Our target was an NlpC/P60 domain-containing protein from Alphaproteobacteria, possibly just one domain of it.

Target sequence: MAGTCIAGRARAWIGTPYRHQASCRGAGTDCLGLLRGIWRELYGAEPQEIPAYTPDWSEPQGEELLWRAARRHLIEKPPAEMAPGDVLLFRMREGGVAKHLGIVGRAAPAPSFIHAYSGHGVLENALSAPWRRRIAACFAFPPVGG

We started from a 65-residue minibinder: QRIGRVSEAELQRFLAEHPDAAIRYDFALALIRSGQRDKADEVLDSIFDDITEDQLIRVSRVIEQ

The site comprised a helical stretch of the target around Pro130, Trp131, Arg133 and Arg134, strands bearing His115, Tyr117, His120, Asn125 and Ala126, and a loop from Arg91 to Glu94. The binder faced it with its third and fourth helices.

All structures and mutation effects here were computed, and none was measured. At each step, a script mutated the best binder so far, which we'll call the reference.

## Step 1: Positions 48, 60 and 61

Introducing Phe48Ala/Ser60His/Arg61Ser gave a large decline in predicted binding. In the third helix, Phe48 had rested against the target's Glu94, Arg133 and Arg134. In the fourth, Ser60 had hydrogen-bonded to the target's Trp131 and Ala126 backbone, and Arg61 to its His120. The variant could not be placed reliably, so the lost ring and a crowded position 60 were only suspects.

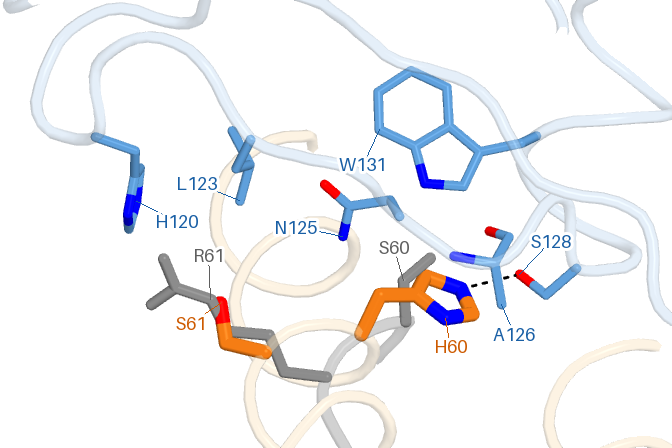
Ser60His and Arg61Ser near the target's His120, Ala126 and Trp131, with old side chains gray, new ones orange and target residues blue. Throughout, dashed lines are the polar contacts of just the one model drawn; a bond that most other predictions lack is treated as absent in the text.

## Step 2: Positions 49 and 61

In this binder, Asp49Asn/Arg61Glu boosted predicted binding, and we carried both forward. Asp49, in the third helix, had sat close to the like charge of the target's Glu94. Neutral asparagine kept the hydrogen bond to that residue's backbone, packed against it and added a backbone bond to the target's Arg93. Glu61 gave up the bond to the target's His120 and only grazed its Asn125. Relief of repulsion was a plausible explanation, though neither mutation was tested alone.

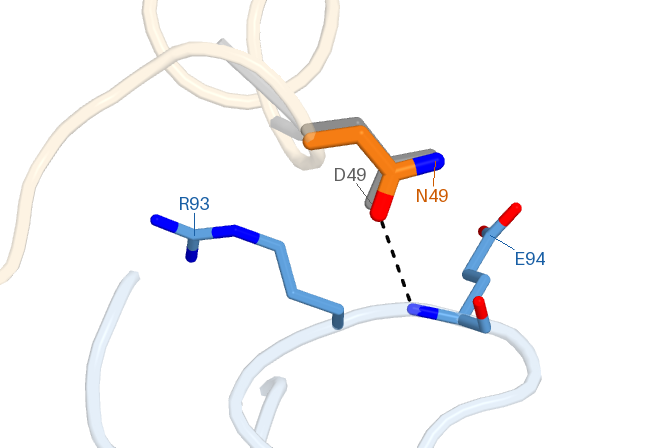
Asp49Asn beside the target's Arg93 and Glu94.

## Step 3: Positions 54 and 64

When introduced into the reference, Asp54Gln/Glu64Tyr severely impaired modelled binding. Both sat in the fourth helix. Asp54 had hydrogen-bonded to the target's His120, whereas glutamine merely brushed its Tyr117. Tyr64 still leaned on the target's Ala126, but lost glutamate's bond to that backbone and its packing against Asn125. These polar links apparently mattered.

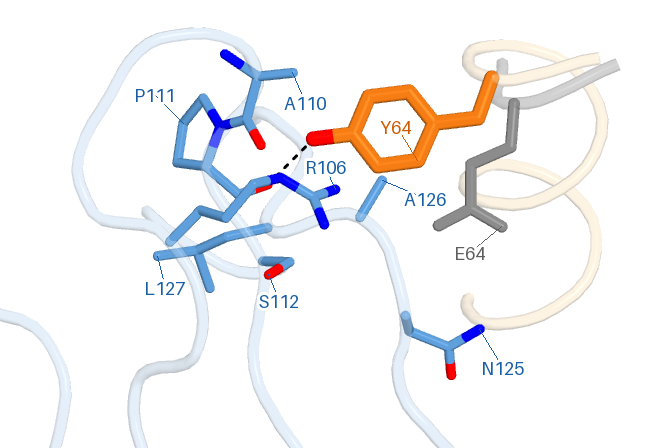
Glu64Tyr near the target's Asn125, Ala126 and Leu127.

## Step 4: Positions 60 and 64

With Ser60Asp/Glu64Leu in place, the target was predicted to be engaged far worse than by the reference. Both original residues had bonded to the target's Ala126 backbone. Leucine's side chain cannot hydrogen-bond, and aspartate brought charge and bulk where a small hydroxyl had fitted. Either could have hurt, but no dependable complex emerged to inspect.

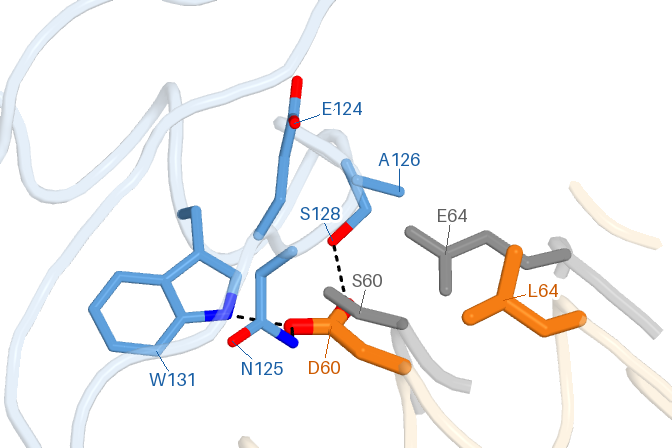
Ser60Asp and Glu64Leu near the target's Asn125, Ala126 and Trp131.

## Step 5: Positions 48 and 56

Introducing Phe48Ile/Leu56Gln brought a steep fall in predicted binding. Ile48 stayed against the target's Arg133 and Arg134 and reached Pro130, but left Arg93 and Glu94. The binder's Asn49 and Ile51 lost their hydrogen bonds to that loop too. In the fourth helix, Gln56 kept leucine's neighbours, the target's Pro130, Trp131 and Arg134, and bonded to the arginine. Yet it put an amide against nonpolar rings, which probably added to the cost of loosening the loop.

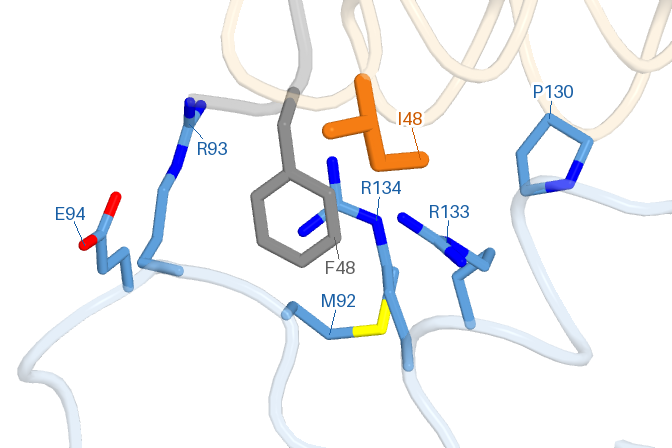
Phe48Ile between the target's Arg93 and Glu94 and its Pro130, Arg133 and Arg134.

## Step 6: Positions 44, 51 and 56

In this binder, Leu44Tyr/Ile51Asp/Leu56Trp sharply reduced predicted binding. Leu44, in the third helix, and Leu56 had both packed against the target's Pro130, while Ile51, in the connecting loop, had made a backbone bond to its Arg93. Two large rings may have overfilled the space around the proline, although the variant's position was too uncertain to tell.

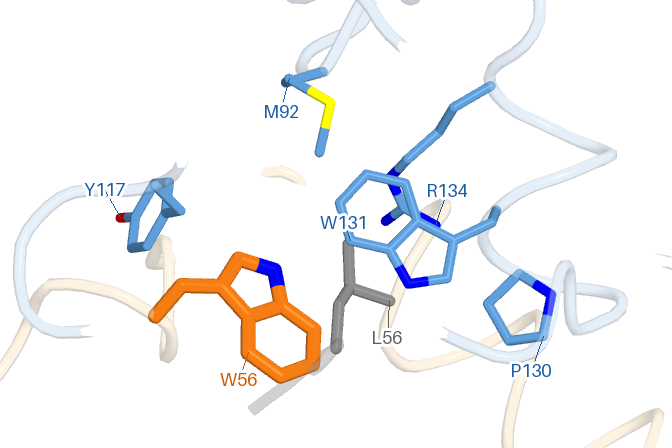
Leu56Trp, with the variant laid onto the earlier design's pose, near the target's Met92, Pro130, Trp131 and Arg134.

## Step 7: Positions 41, 44 and 49

When introduced into the reference, Asp41Phe/Leu44Arg/Asn49Asp greatly impaired computed binding. Along the third helix, Asp41 had touched the target's Ala129, and Leu44 its Pro130. Arg44 now put a positive charge near an arginine-rich target helix, and Asp49 restored the acid that had faced the target's Glu94. Repulsion was a reasonable guess, with no trustworthy arrangement to confirm it.

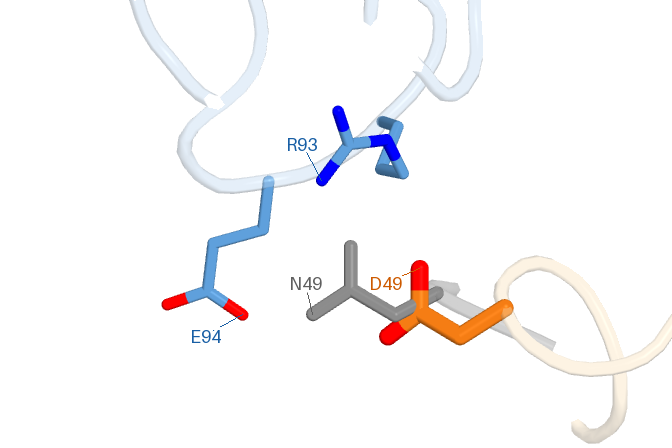
Asn49Asp beside the target's Arg93 and Glu94.

## Step 8: Positions 48 and 54

With Phe48Met/Asp54Phe in place, predicted engagement was much poorer than the reference's, and the binder found no clear placement. A flexible chain replaced the flat ring that had spanned the target's loop and helix. Phenylalanine, meanwhile, could not reproduce Asp54's hydrogen bond to the target's His120. Either loss might have been responsible.

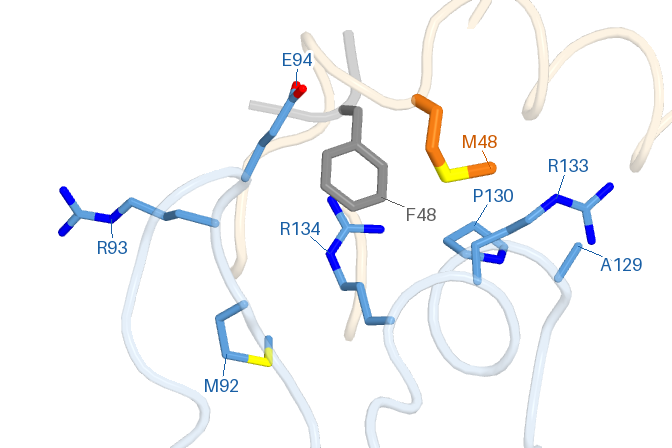
Phe48Met near the target's Arg93, Glu94, Arg133 and Arg134.

## Step 9: Positions 48 and 51

Introducing Phe48Tyr/Ile51Tyr produced a large drop in predicted binding. Tyr48 kept most of phenylalanine's contacts, apart from the target's Arg93. Tyr51 traded the backbone bond to that arginine for a hydrogen bond to the target's Arg134, and the binder's Asn49 lost its bond to the target's Glu94 backbone. A bulky residue in the binder's loop may have disturbed the fit.

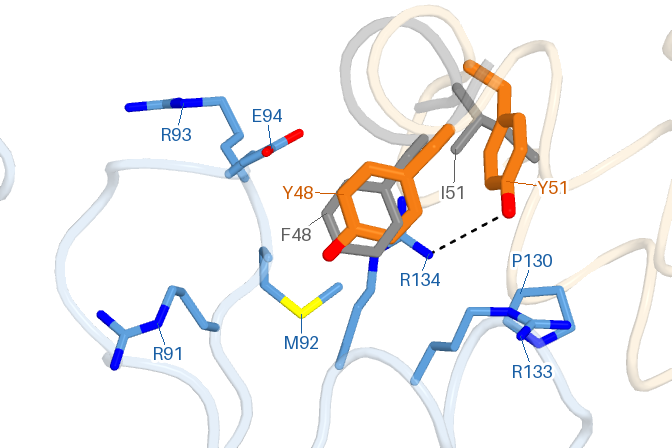
Phe48Tyr and Ile51Tyr near the target's Arg93, Glu94 and Arg134.

## Step 10: Positions 53 and 56

In this binder, Glu53Gln/Leu56Phe reduced predicted binding. Glu53, in the fourth helix, had packed against the target's Met92 and Tyr117 and bonded to the tyrosine; glutamine lay against the target's Trp57 instead. Phe56 added contacts with that tryptophan and methionine. However, the binder's Leu44, Asn49 and Asp54 lost their links to the target's Pro130, Arg93 and His120, respectively, even as Glu61 picked up that histidine. The larger ring seemed to shift the binder.

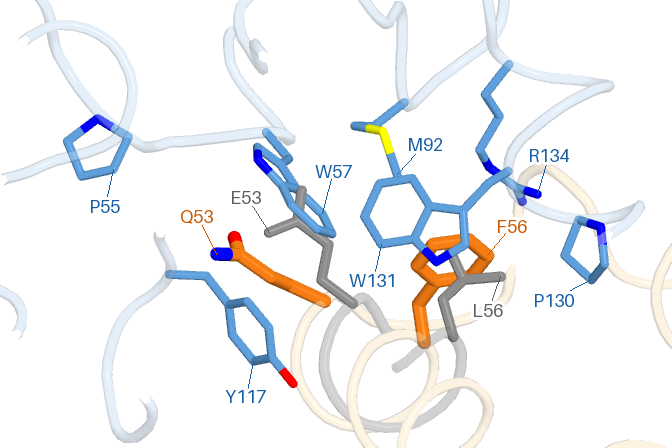
Leu56Phe and Glu53Gln near the target's Trp57, Met92, Tyr117 and Trp131.

## Step 11: Positions 42, 48 and 63

When introduced into the reference, Glu42Arg/Phe48Tyr/Ile63Val improved predicted binding, and all three were kept. Position 42, in the third helix, made no lasting target contact before or after, and position 63, in the fourth, still only skimmed the target's Ala126 and Ser128. Tyr48 packed as in step 9, making Ile51Tyr the likelier culprit there. The binder's Ser60 gained packing on the target's Ala126 and a bond to Ser128, while Asn49 lost its bond to the target's Arg93. These contacts did not clearly explain the gain.

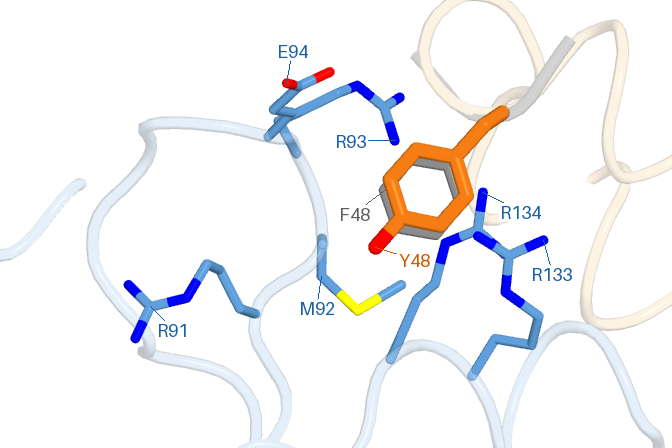
Phe48Tyr near the target's Glu94, Arg133 and Arg134.

## Step 12: Positions 57 and 64

With Ile57Tyr/Glu64Leu in place, the target was expected to be engaged far less well than by the reference. The binder's Ile57, in the fourth helix, had nestled against the target's His115, Tyr117 and His120. Tyrosine exchanged His115 for Leu123, and the binder's Asp54 lost its bond to that same His120, suggesting a poor fit for the ring. Leu64 touched the target's Ala126 without glutamate's hydrogen bond.

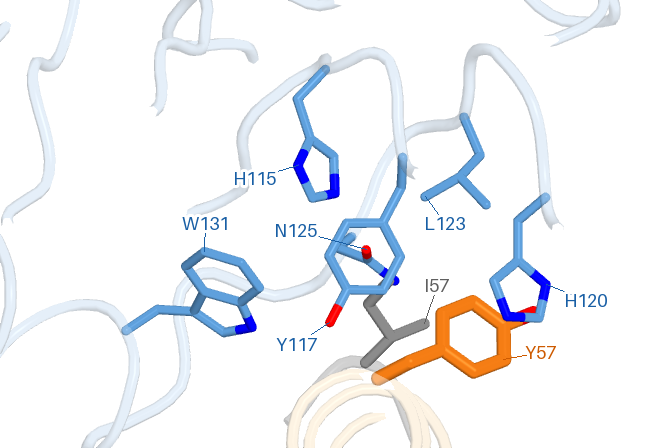
Ile57Tyr near the target's His115, Tyr117, His120 and Leu123.

## Step 13: Positions 59 and 64

Introducing Val59Ile/Glu64Lys gave a decline in modelled binding. In the fourth helix, Ile59 packed against the target's Pro130, which valine had only grazed. But Lys64 made no consistent contact, giving up the target's Asn125 and Ala126, and the binder's Asp41 left the target's Ala129. The extra packing apparently could not make up for those losses.

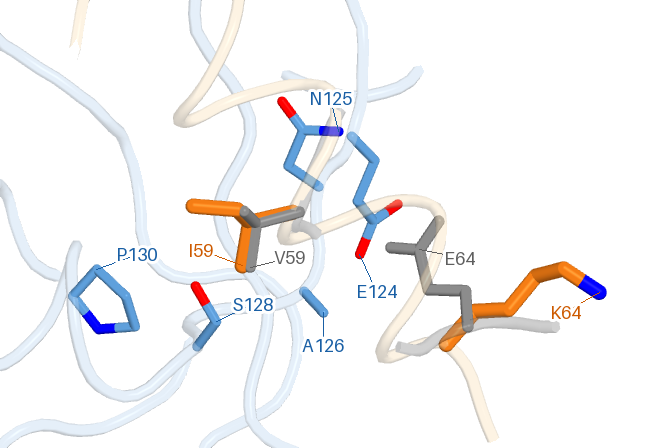
Glu64Lys and Val59Ile near the target's Asn125, Ala126, Ser128 and Pro130.

## Step 14: Positions 48 and 56

In this binder, Tyr48Leu/Leu56Phe drastically reduced predicted binding, leaving no credible complex. Both original residues had packed against the target's Arg134, with Tyr48 also reaching Glu94 and Leu56 reaching Pro130 and Trp131. Moving the ring from one position to the other roughly preserved total bulk, so where that bulk sat seemed to matter.

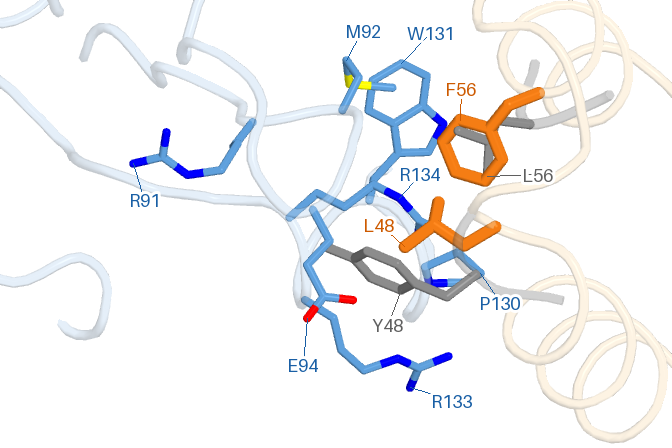
Leu56Phe and Tyr48Leu near the target's Glu94, Pro130, Trp131 and Arg134.

## Step 15: Positions 45, 56 and 59

When introduced into the reference, Asp45Glu/Leu56Asn/Val59Ser badly impaired predicted binding. Asp45, in the third helix, had formed a salt bridge with the target's Arg133, and glutamate kept the charge on a longer chain. The other mutations turned nonpolar side chains polar beside the target's Pro130. That looked the more likely cost, though the binder's placement was unresolved.

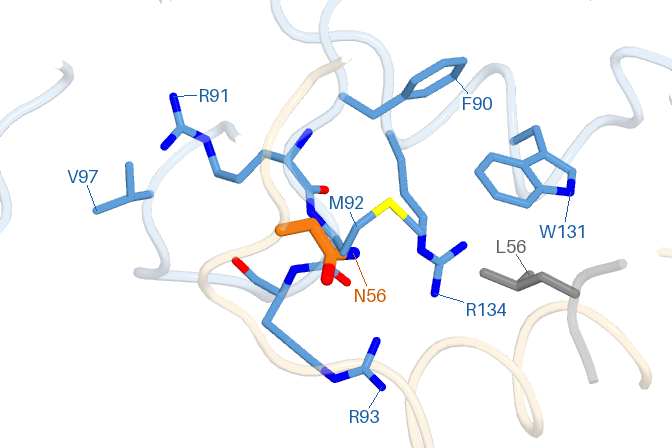
Leu56Asn, with the variant laid onto the earlier design's pose, near the target's Met92, Trp131 and Arg134.

## Step 16: Positions 56 and 60

With Leu56Phe/Ser60Asn in place, computed engagement fell far below the reference's. Leu56 had packed against the target's Trp131, while Ser60 had bonded to that tryptophan, Ser128 and the Ala126 backbone. Enlarging both may have crowded this patch. As with the other replacements of Ser60, no reliable structure emerged.

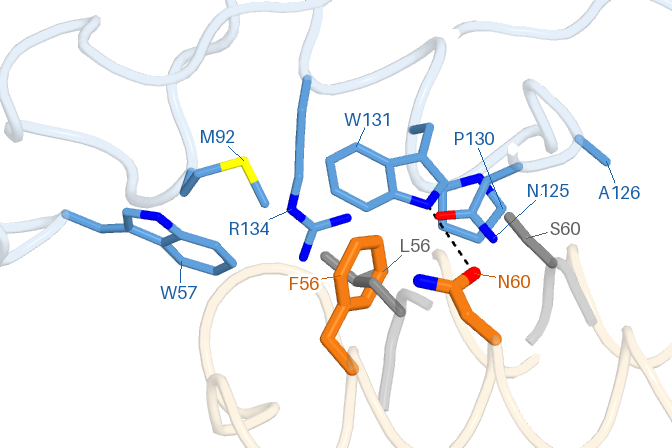
Leu56Phe and Ser60Asn near the target's Ala126, Pro130 and Trp131.

## Step 17: Positions 51 and 53

Introducing Ile51Ala/Glu53Gln gave an improvement in predicted binding, and both were retained. Ala51 gave up the backbone bond to the target's Arg93 and lightly touched it and Arg134. Gln53 packed against the target's Met92 and Tyr117, as glutamate had, which pointed to Leu56Phe as the likelier problem in step 10. A smaller loop residue or one less charge may have eased the fit, but the contacts did not settle it.

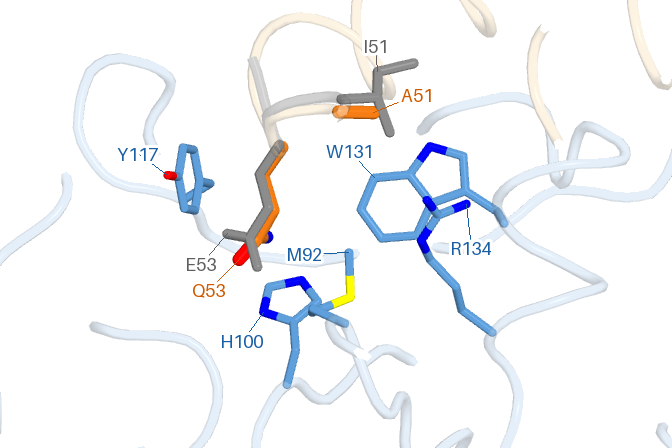
Glu53Gln and Ile51Ala near the target's Met92, Tyr117 and Arg134.

## Where the design ended

The last step gave the best design overall: QRIGRVSEAELQRFLAEHPDAAIRYDFALALIRSGQRDKADRVLDSIYNDATQDQLIRVSEVVEQ

It carried Glu42Arg/Phe48Tyr/Asp49Asn/Ile51Ala/Glu53Gln/Arg61Glu/Ile63Val. Its interface was modelled with confidence, and its predicted binding was far better than the starting design's.

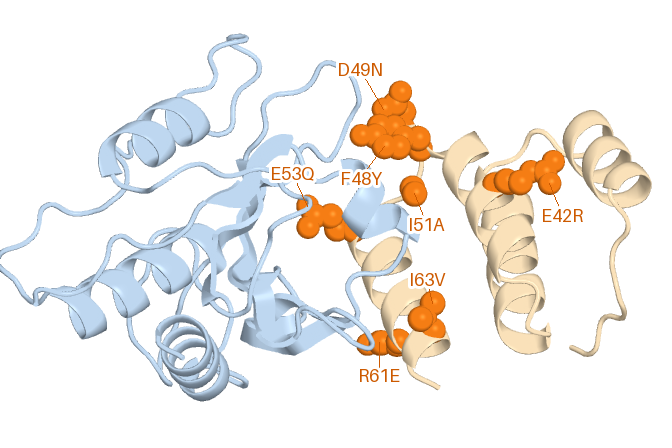
The final complex, with the target pale blue, the binder pale orange and side chains that differ from the start shown as orange spheres.

So what did this target want? Mutations always came in groups, so each preference was an inference. The predictions favored medium-sized aliphatic side chains on the binder: Leu44, Leu56 and Val59 around the target's Pro130, and Ile57 against its His115, Tyr117 and His120. They favored phenylalanine or tyrosine at binder position 48, bridging the target's Glu94 loop and its Arg133 and Arg134, with neutral Asn49 beside it. Small Ala51 and neutral Gln53 suited the binder as a pair.

Around that core, the predictions favored keeping the binder's polar anchors: Asp45 for the target's Arg133, Asp54 for its His120, a small Ser60 for its Trp131 and Ala126 backbone, and Glu64 for that same backbone. The changes they argued against in the binder were an acid at 49, a non-aromatic residue at 48, a bulky ring at 51 or 57, anything bulkier or more polar than leucine at 44 or 56, a larger residue at 60, and the loss of the acids at 54 and 64.